# Fitting a nanobody to a Bradyrhizobium DUF6894 protein

How can a binder cover oily side chains without stranding the charged groups beside them? That is the problem at this site on a DUF6894 domain-containing protein from Bradyrhizobium, where a helix, strands and a loop bring hydrophobic, acidic and basic residues together. Burying nonpolar surface is generally favorable, but a polar group removed from water needs a new partner.

Target sequence: MQTFYFDRKDGVPIRDRIGKQFSSDAEAIEYSKTLAAHFRKEAPAEPDLAIVVVSESGREIHREPVHPAAIS

Starting nanobody: QVQLVETGGGLVQPGGSLRLSCTASGYTSRNYADNWVRQAPGKGLEWLSGITGSGGRTYYVDSVKGRFTISRDNAKNTLYLQMNSLQPDDTAVYFCARGFPDLPYIPLYYWGQGTQVTVSS

Predicted complex (target, then binder):
């Protein structure tokens, strides 16, 4: 089990201060897609919003766009 | 912008009680899930309790079950934590933090400045 952080980024990042444990990077990445789906439903139109998956060591391992069709 | 302000902290003797309040400004008609989190001196953040936006479901970490009660008054846009049977190990800065409307366990991006609770004989 390893702790991952799920930062909210719309220009300047807002840090996930607590994190959540998963056994693999792949599981953490799948969870970020669940978060993005919730933000897609709940957030106002924020075309650059993304969930950034950060490993326990501080390395960015994935960036999940919340609104993939709205990026351009 | 959502702003969260905690009040009600203070000094209390072991076995005592306190009620913390958290008032949100910048409110919309949507009810958010809210949480209490604490940080003891020199320690990391510890999630304590969460409540759904409607108030229909409450969640607690095992160490506070039976002693702490989370509640909310949506008409006043206020979150409460009733803390009973306080012990010295409960000494910490207590924060309210706002999550998604339906999911109190996911990342908390909006935090108050915290209120100090000190339990000392």
């Amino acid at each position: 089990m390893q702790t991952f952080y799920f930062d909210r980024k719309d220009g300047v990042p807002i840090r996930d201060r607590i994190g959540k444990q998963f056994s693999s990077d792949a599981e953490a990445i799948e969870y970020s897609k669940t978060l993005a789906a919730h933000f897609r439903k709940e957030a106002p139109a924020e075309p650059d919003l993304a969930i950034v998956v950060v490993s326990e060591s501080g390395r960015e391992i994935h960036r999940e766009p919340v609104h993939p069709a709205a990026i351009s | 912008q959502v702003q969260l302000v905690e009040t009600g902290g203070g000094l209390v003797q072991p076995g005592g009680s306190l009620r913390l309040s958290c008032t949100a400004s910048g409110y919309t008609s949507r009810n958010y899930a809210d949480n209490w989190v604490r940080q003891a001196p020199g320690k990391g953040l510890e999630w304590l309790s969460g409540i759904t936006g409607s108030g229909g479901r409450t969640y607690y970490v095992d160490s506070v079950k039976g002693r702490f009660t989370i509640s909310r008054d949506n008409a006043k846009n206020t979150l409460y934590l009733q803390m009973n049977s306080l012990q010295p190990d409960d000494t910490a800065v207590y924060f309210c933090a706002r999550g998604f409307p339906d999911l109190p366990y996911i990342p908390l991006y909006y935090w108050g400045q915290g209120t100090q609770v000190t339990v000392s004989s």

All structures and binding outcomes here come from computation, not measurement. Numbering is sequential along each chain rather than by an antibody scheme. Each design is made from, and compared with, the best one so far, called the reference. The first reference is the starting nanobody, which has no reliable predicted position on the target.

## The binder's CDR3 loop

Design 1. Will L103E and Y109F, both in the third binding loop (CDR3), let the binder engage the target more strongly?

Result: No, less strongly, by prediction. One mutation adds a negative charge and the other removes a hydroxyl. Neither version can be placed reliably, so contacts cannot explain the decline.

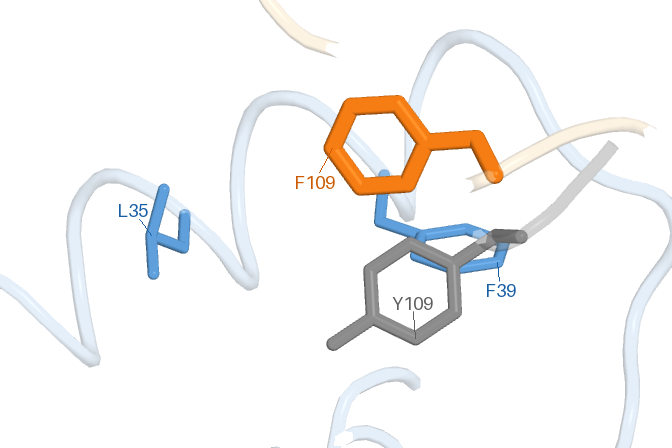
Y109F near target L35 and F39, with the old binder laid onto the new pose; in close-ups the old side chain is gray, the new one orange and target residues blue. Dashes in these pictures mark polar contacts in a single prediction; the description keeps to bonds found in a majority of the models.

Design 2. What is the verdict on F100I with Y109T: tighter, looser or the same binding?

Result: Looser, as modelled. Two aromatic side chains in CDR3 become smaller, branched ones. The binding arrangement stays uncertain, as does the cause.

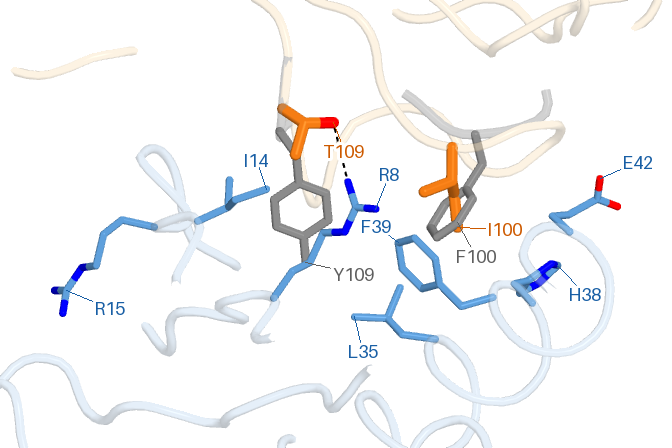
F100I and Y109T with target R8, I14, R15, L35, H38, F39 and E42.

Design 3. Which direction does affinity move with F100W and P107Y?

Result: Downward, in the prediction. Both mutations add aromatic bulk, and losing proline also frees the backbone. No dependable complex emerges to show which matters.

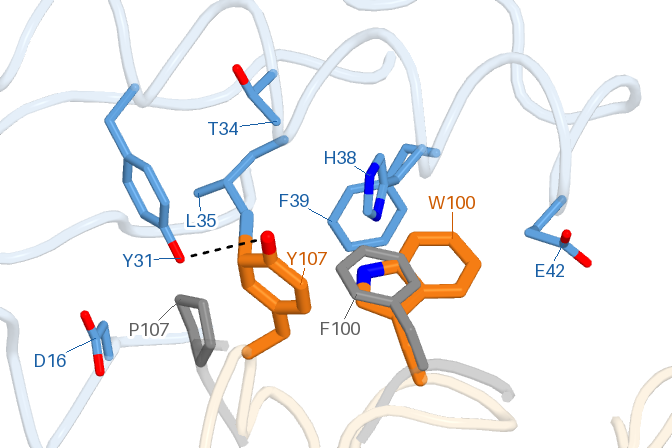
F100W and P107Y among target residues including D16, Y31, L35, H38 and F39.

Design 4. Would I106L with Y109N make the binder better?

Result: Probably not; predicted binding looks worse. One hydrophobic side chain changes shape, and a ring gives way to a small amide. Again there are no trustworthy contacts to interpret.

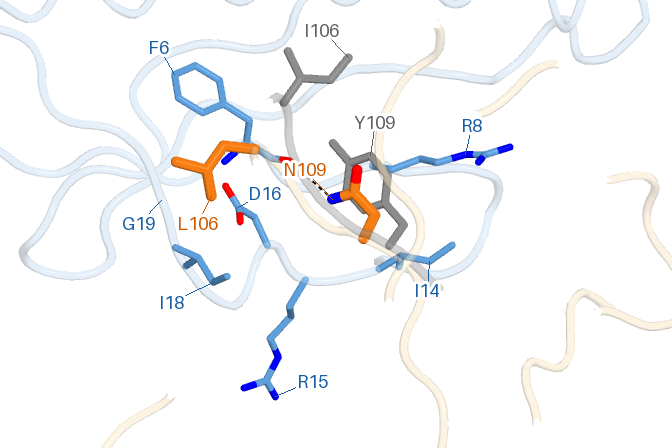
I106L and Y109N with target F6, R8, I14, R15, D16, I18 and G19.

Design 5. True or false: compared with the reference, F100L with Y105G changes binding very little?

Result: False; predicted binding improves. The binder now takes a defined position, with its L100 resting against L35, H38 and F39 on the target's helix. Binder G105 makes no lasting contact.

Leucine may fit the helix better than phenylalanine, or glycine may let the loop turn more easily; the pair does not separate these effects. Both mutations carry forward into the new reference.

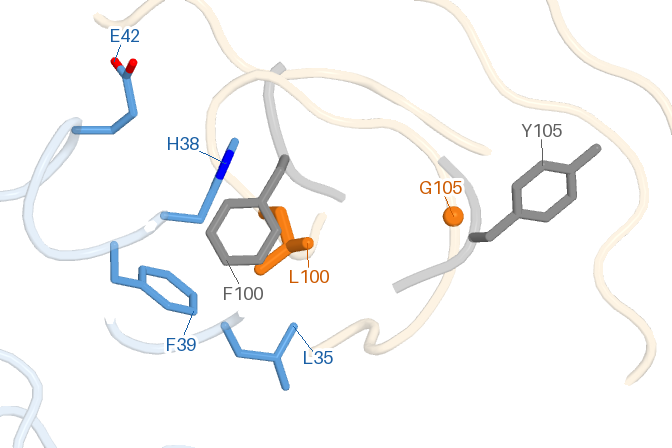
F100L and Y105G with target L35, H38, F39 and E42.

## The target's strands and neighboring helix

Design 6. Is Y109H likely to be harmful to binding?

Result: Yes, it is predicted to be very harmful. In the reference, binder Y109 hydrogen-bonds to the backbone of target F6 and lies against F6, D7, R8, I14, D16 and F39. With histidine, the whole binder loses its reliable placement. Histidine can also donate a hydrogen bond, but its smaller ring may not reach as far or fill the space.

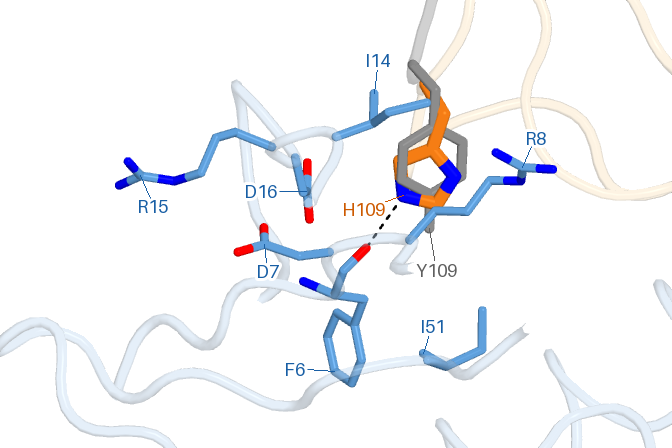
Y109H with target F6, D7, R8, I14, R15, D16 and I51.

Design 7. Will Y109K let the binder engage the target more strongly?

Result: No, far less strongly in the model. The tyrosine's contacts give way to an uncertain arrangement. Target D7 and D16 might seem to invite a positive charge, but R8 is also close, and a flexible lysine is probably a poor substitute for a broad, flat ring.

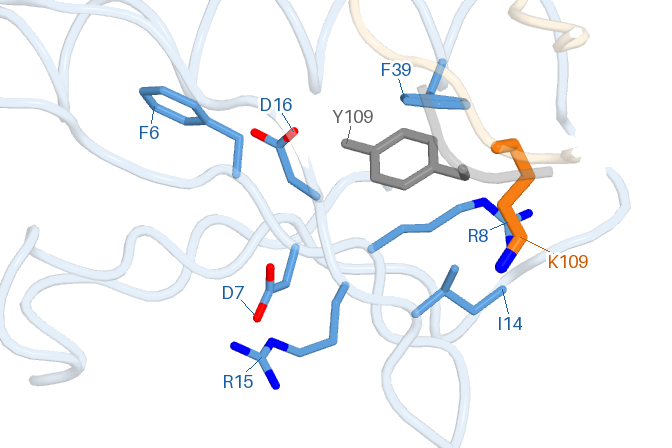
Y109K, laid onto the earlier design's pose, with target F6, D7, R8, I14, R15, D16 and F39.

Design 8. What is the verdict on G99W in CDR3: tighter, looser or the same?

Result: Much looser, by prediction. Binder G99 only grazes target F39, yet the tryptophan variant has no convincing placement. Lost contact explains little here; the loop may need glycine's small size or backbone freedom to take its shape.

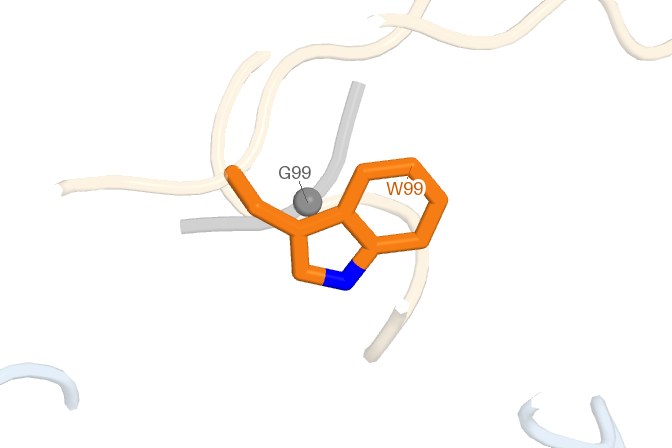
G99W, with no target residue close enough to be drawn.

Design 9. Which way does affinity move with P107L and Y110K?

Result: Sharply downward, as computed. In the reference, binder P107 sits against target D16 and L35, while binder Y110 hydrogen-bonds to target R8 and touches I14. The variant has no well-defined complex. Leucine may loosen the loop, and lysine may be repelled by R8, but neither mutation can be blamed alone.

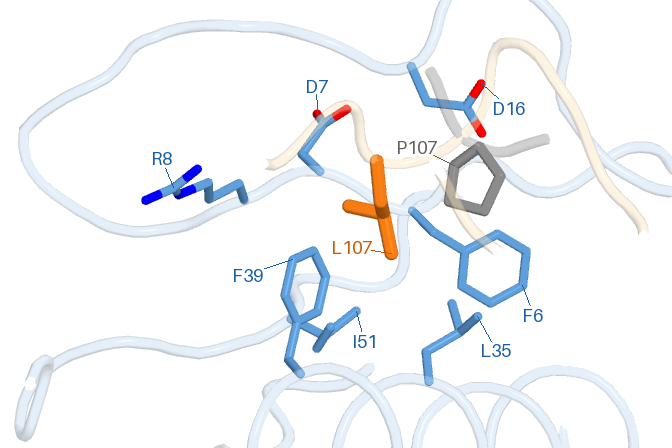
P107L with target F6, D7, R8, D16, L35, F39 and I51.

Design 10. Would R30S in CDR1, together with L100F, make the binder better?

Result: Probably not; modelled binding looks worse. Binder R30 only brushes target E42, whereas L100 contacts the helix at L35, H38 and F39. After mutation, the placement becomes unreliable. Phenylalanine returns with G105 still present, which suggests that leucine contributes to the earlier gain, although R30S clouds the comparison.

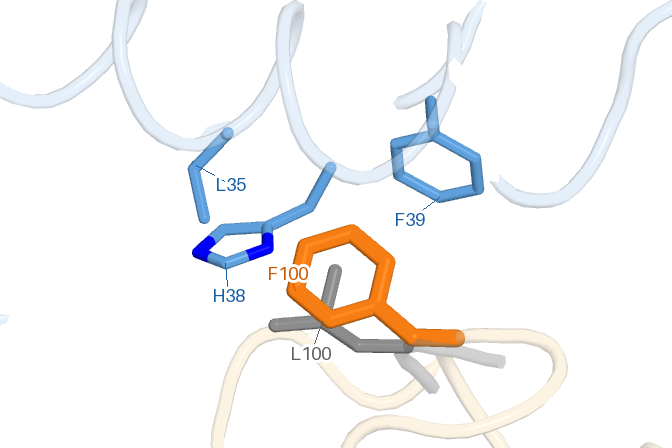
L100F with target L35, H38 and F39.

Design 11. True or false: compared with the reference, Y109W changes binding very little?

Result: False; computed binding improves. Tryptophan keeps the hydrogen bond to the target's F6 backbone and the contacts with R8, I14, D16 and F39. It gives up packing against F6 and D7 but reaches I51. Elsewhere, binder P107 picks up target F6, framework V37 meets target I18, and binder L100 loses target L35.

The larger indole ring plausibly suits this spot because it offers more hydrophobic surface while retaining a hydrogen-bond donor. Y109W joins the reference.

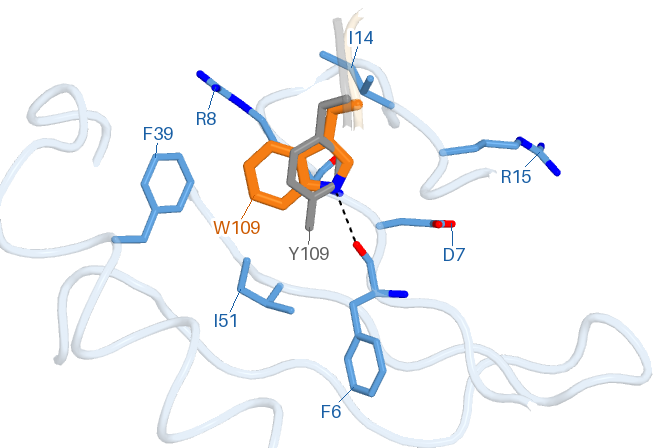
Y109W with target F6, D7, R8, I14, R15, F39 and I51.

## Across the helix, strands and target loop

Design 12. Is R57K in CDR2, together with P101R in CDR3, likely to harm binding?

Result: Yes, the prediction is that it does. Binder position 57 has no persistent target contact with either side chain. Binder P101 lies against target F39 and E42; arginine keeps only E42, adding a hydrogen bond through its own backbone. A salt bridge that the current reference makes from R30 to target E42 also disappears. These losses may outweigh the new bond, though an indirect effect of R57K remains possible.

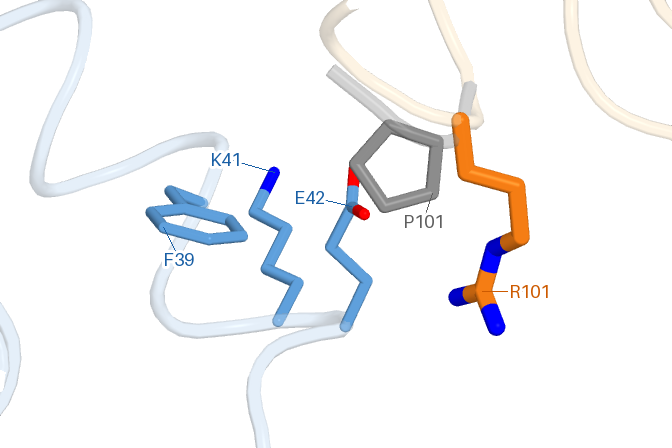
P101R with target F39, K41 and E42.

Design 13. Will L103D and W109F let the binder engage the target more strongly?

Result: No, predicted binding is far weaker. In the reference, binder L103 leans on target H38 and W109 bonds to the F6 backbone; the variant cannot be positioned with confidence. Phenylalanine has no side-chain donor for that bond, and aspartate puts a charge in place of a nonpolar contact. Either or both could account for the drop.

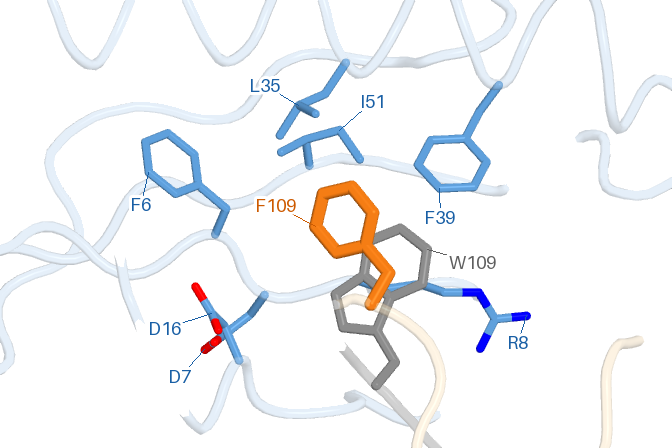
W109F with target F6, D7, R8, D16, L35, F39 and I51.

Design 14. What is the verdict on P101R with I106T: tighter, looser or the same?

Result: Much tighter, as predicted. Binder I106 touches target I18, K20 and Y31. Threonine instead nestles against G19 and K20 and hydrogen-bonds to both D16 and the G19 backbone. Nearby, the backbone of binder L108 gains hydrogen bonds to target D16 and the R17 backbone. In the framework, W47 takes over from V37 and L45 against target I18.

Binder R101 again trades target F39 for a backbone hydrogen bond to E42, and the R30 salt bridge is again lost. Since the same changes accompany a decline in design 12, I106T is the likelier source of the gain, although it is never tested alone. Its hydroxyl seems well matched to the polar groups of the target loop. Both mutations enter the reference.

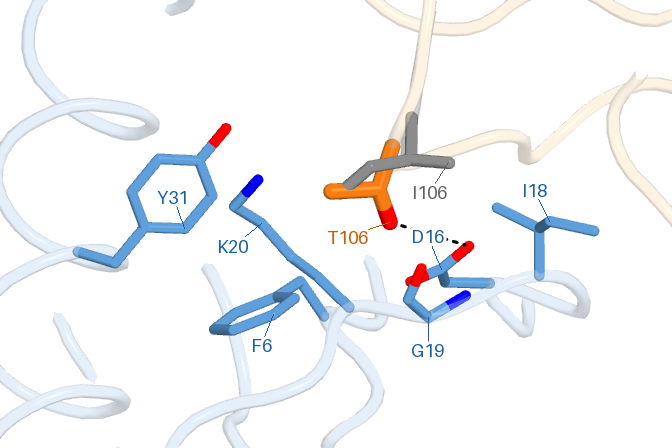
I106T with target F6, D16, I18, G19, K20 and Y31.

Design 15. Which direction does affinity move with D102T and T106V?

Result: Steeply downward, in the model. Valine resembles threonine in shape but has a methyl in place of the hydroxyl. Binder V106 touches target I18 and G19 and makes neither hydrogen bond. D102T removes a negative charge near target E42, but also reduces a hydrogen bond with H38 to a glancing contact. Binder W47, L103 and P107 lose target I18, H38 and F6, respectively.

Any relief from charge repulsion appears too small to offset these losses. How the cost divides between the mutations is unknown.

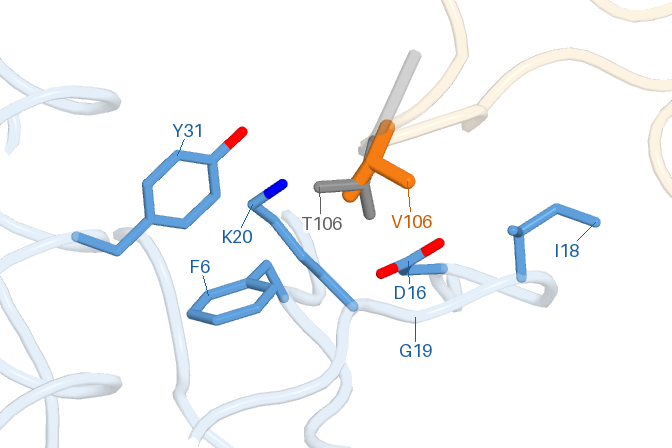
T106V with target F6, D16, I18, G19, K20 and Y31.

Design 16. Would R30S with W109Y make the binder better?

Result: Probably not; predicted binding looks far worse. Binder position 30 has no stable target contact before or after. Tyrosine at 109 keeps the bond to the target's F6 backbone and gains D7, but no longer reaches I51. Binder T106 stops packing against target G19 and K20, framework V37 and L45 replace W47 at target I18, and binder L100 gains target H38.

The smaller ring may shift how the whole loop sits. This agrees with the preference for tryptophan in design 11, although R30S could contribute indirectly.

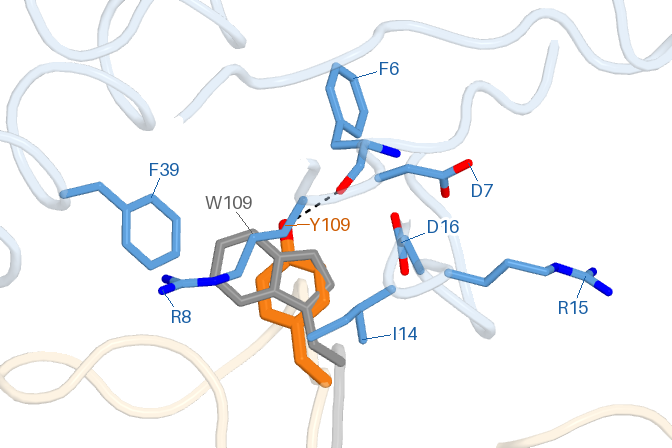
W109Y with target F6, D7, R8, I14, R15, D16 and F39.

## The interface as a whole

The best design overall is design 14, carrying F100L, P101R, Y105G, I106T and Y109W. It has a confidently modelled interface and is predicted to bind far better than the starting nanobody.

Final sequence: QVQLVETGGGLVQPGGSLRLSCTASGYTSRNYADNWVRQAPGKGLEWLSGITGSGGRTYYVDSVKGRFTISRDNAKNTLYLQMNSLQPDDTAVYFCARGLRDLPGTPLWYWGQGTQVTVSS

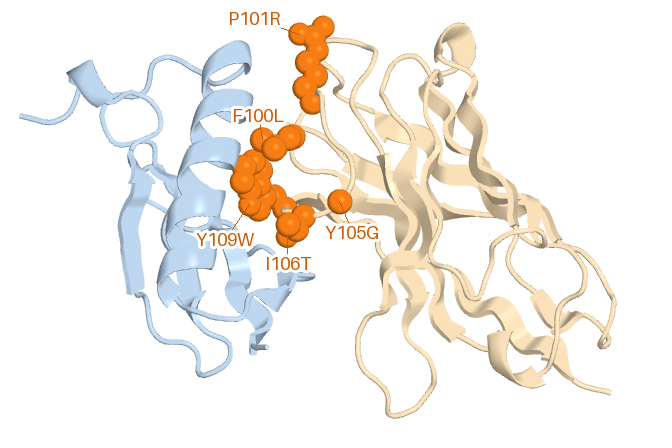
The final complex, with the target pale blue, the binder pale orange and side chains that differ from the start as orange spheres.

The predictions favor a CDR3 that combines hydrophobic packing with well-placed hydrogen bonds. The clearest preference is for tryptophan at binder position 109, a large ring with a donor that reaches both target I51 and the F6 backbone. Along the target loop, they favor a small hydroxyl-bearing threonine at binder 106 and the backbone bonds of L108. Binder P107 supplies compact packing and Y110 a hydrogen bond to target R8, while framework L45, W47 and W111 cover target R17 and I18.

At the helix, the favored binder sets leucines 100 and 103 against target F39 and H38, respectively. Its D102 hydrogen-bonds to H38, and its Y32 and R101 backbone bond to E42. These preferences are less certain, resting on paired mutations or modelled contacts alone.

The predictions argue against bulk at binder position 99 and smaller or charged residues at 109. More tentatively, they disfavor aromatic rings at 100, acids at 103, lysine at 110, and removing either the proline at 107 or the hydroxyl at 106.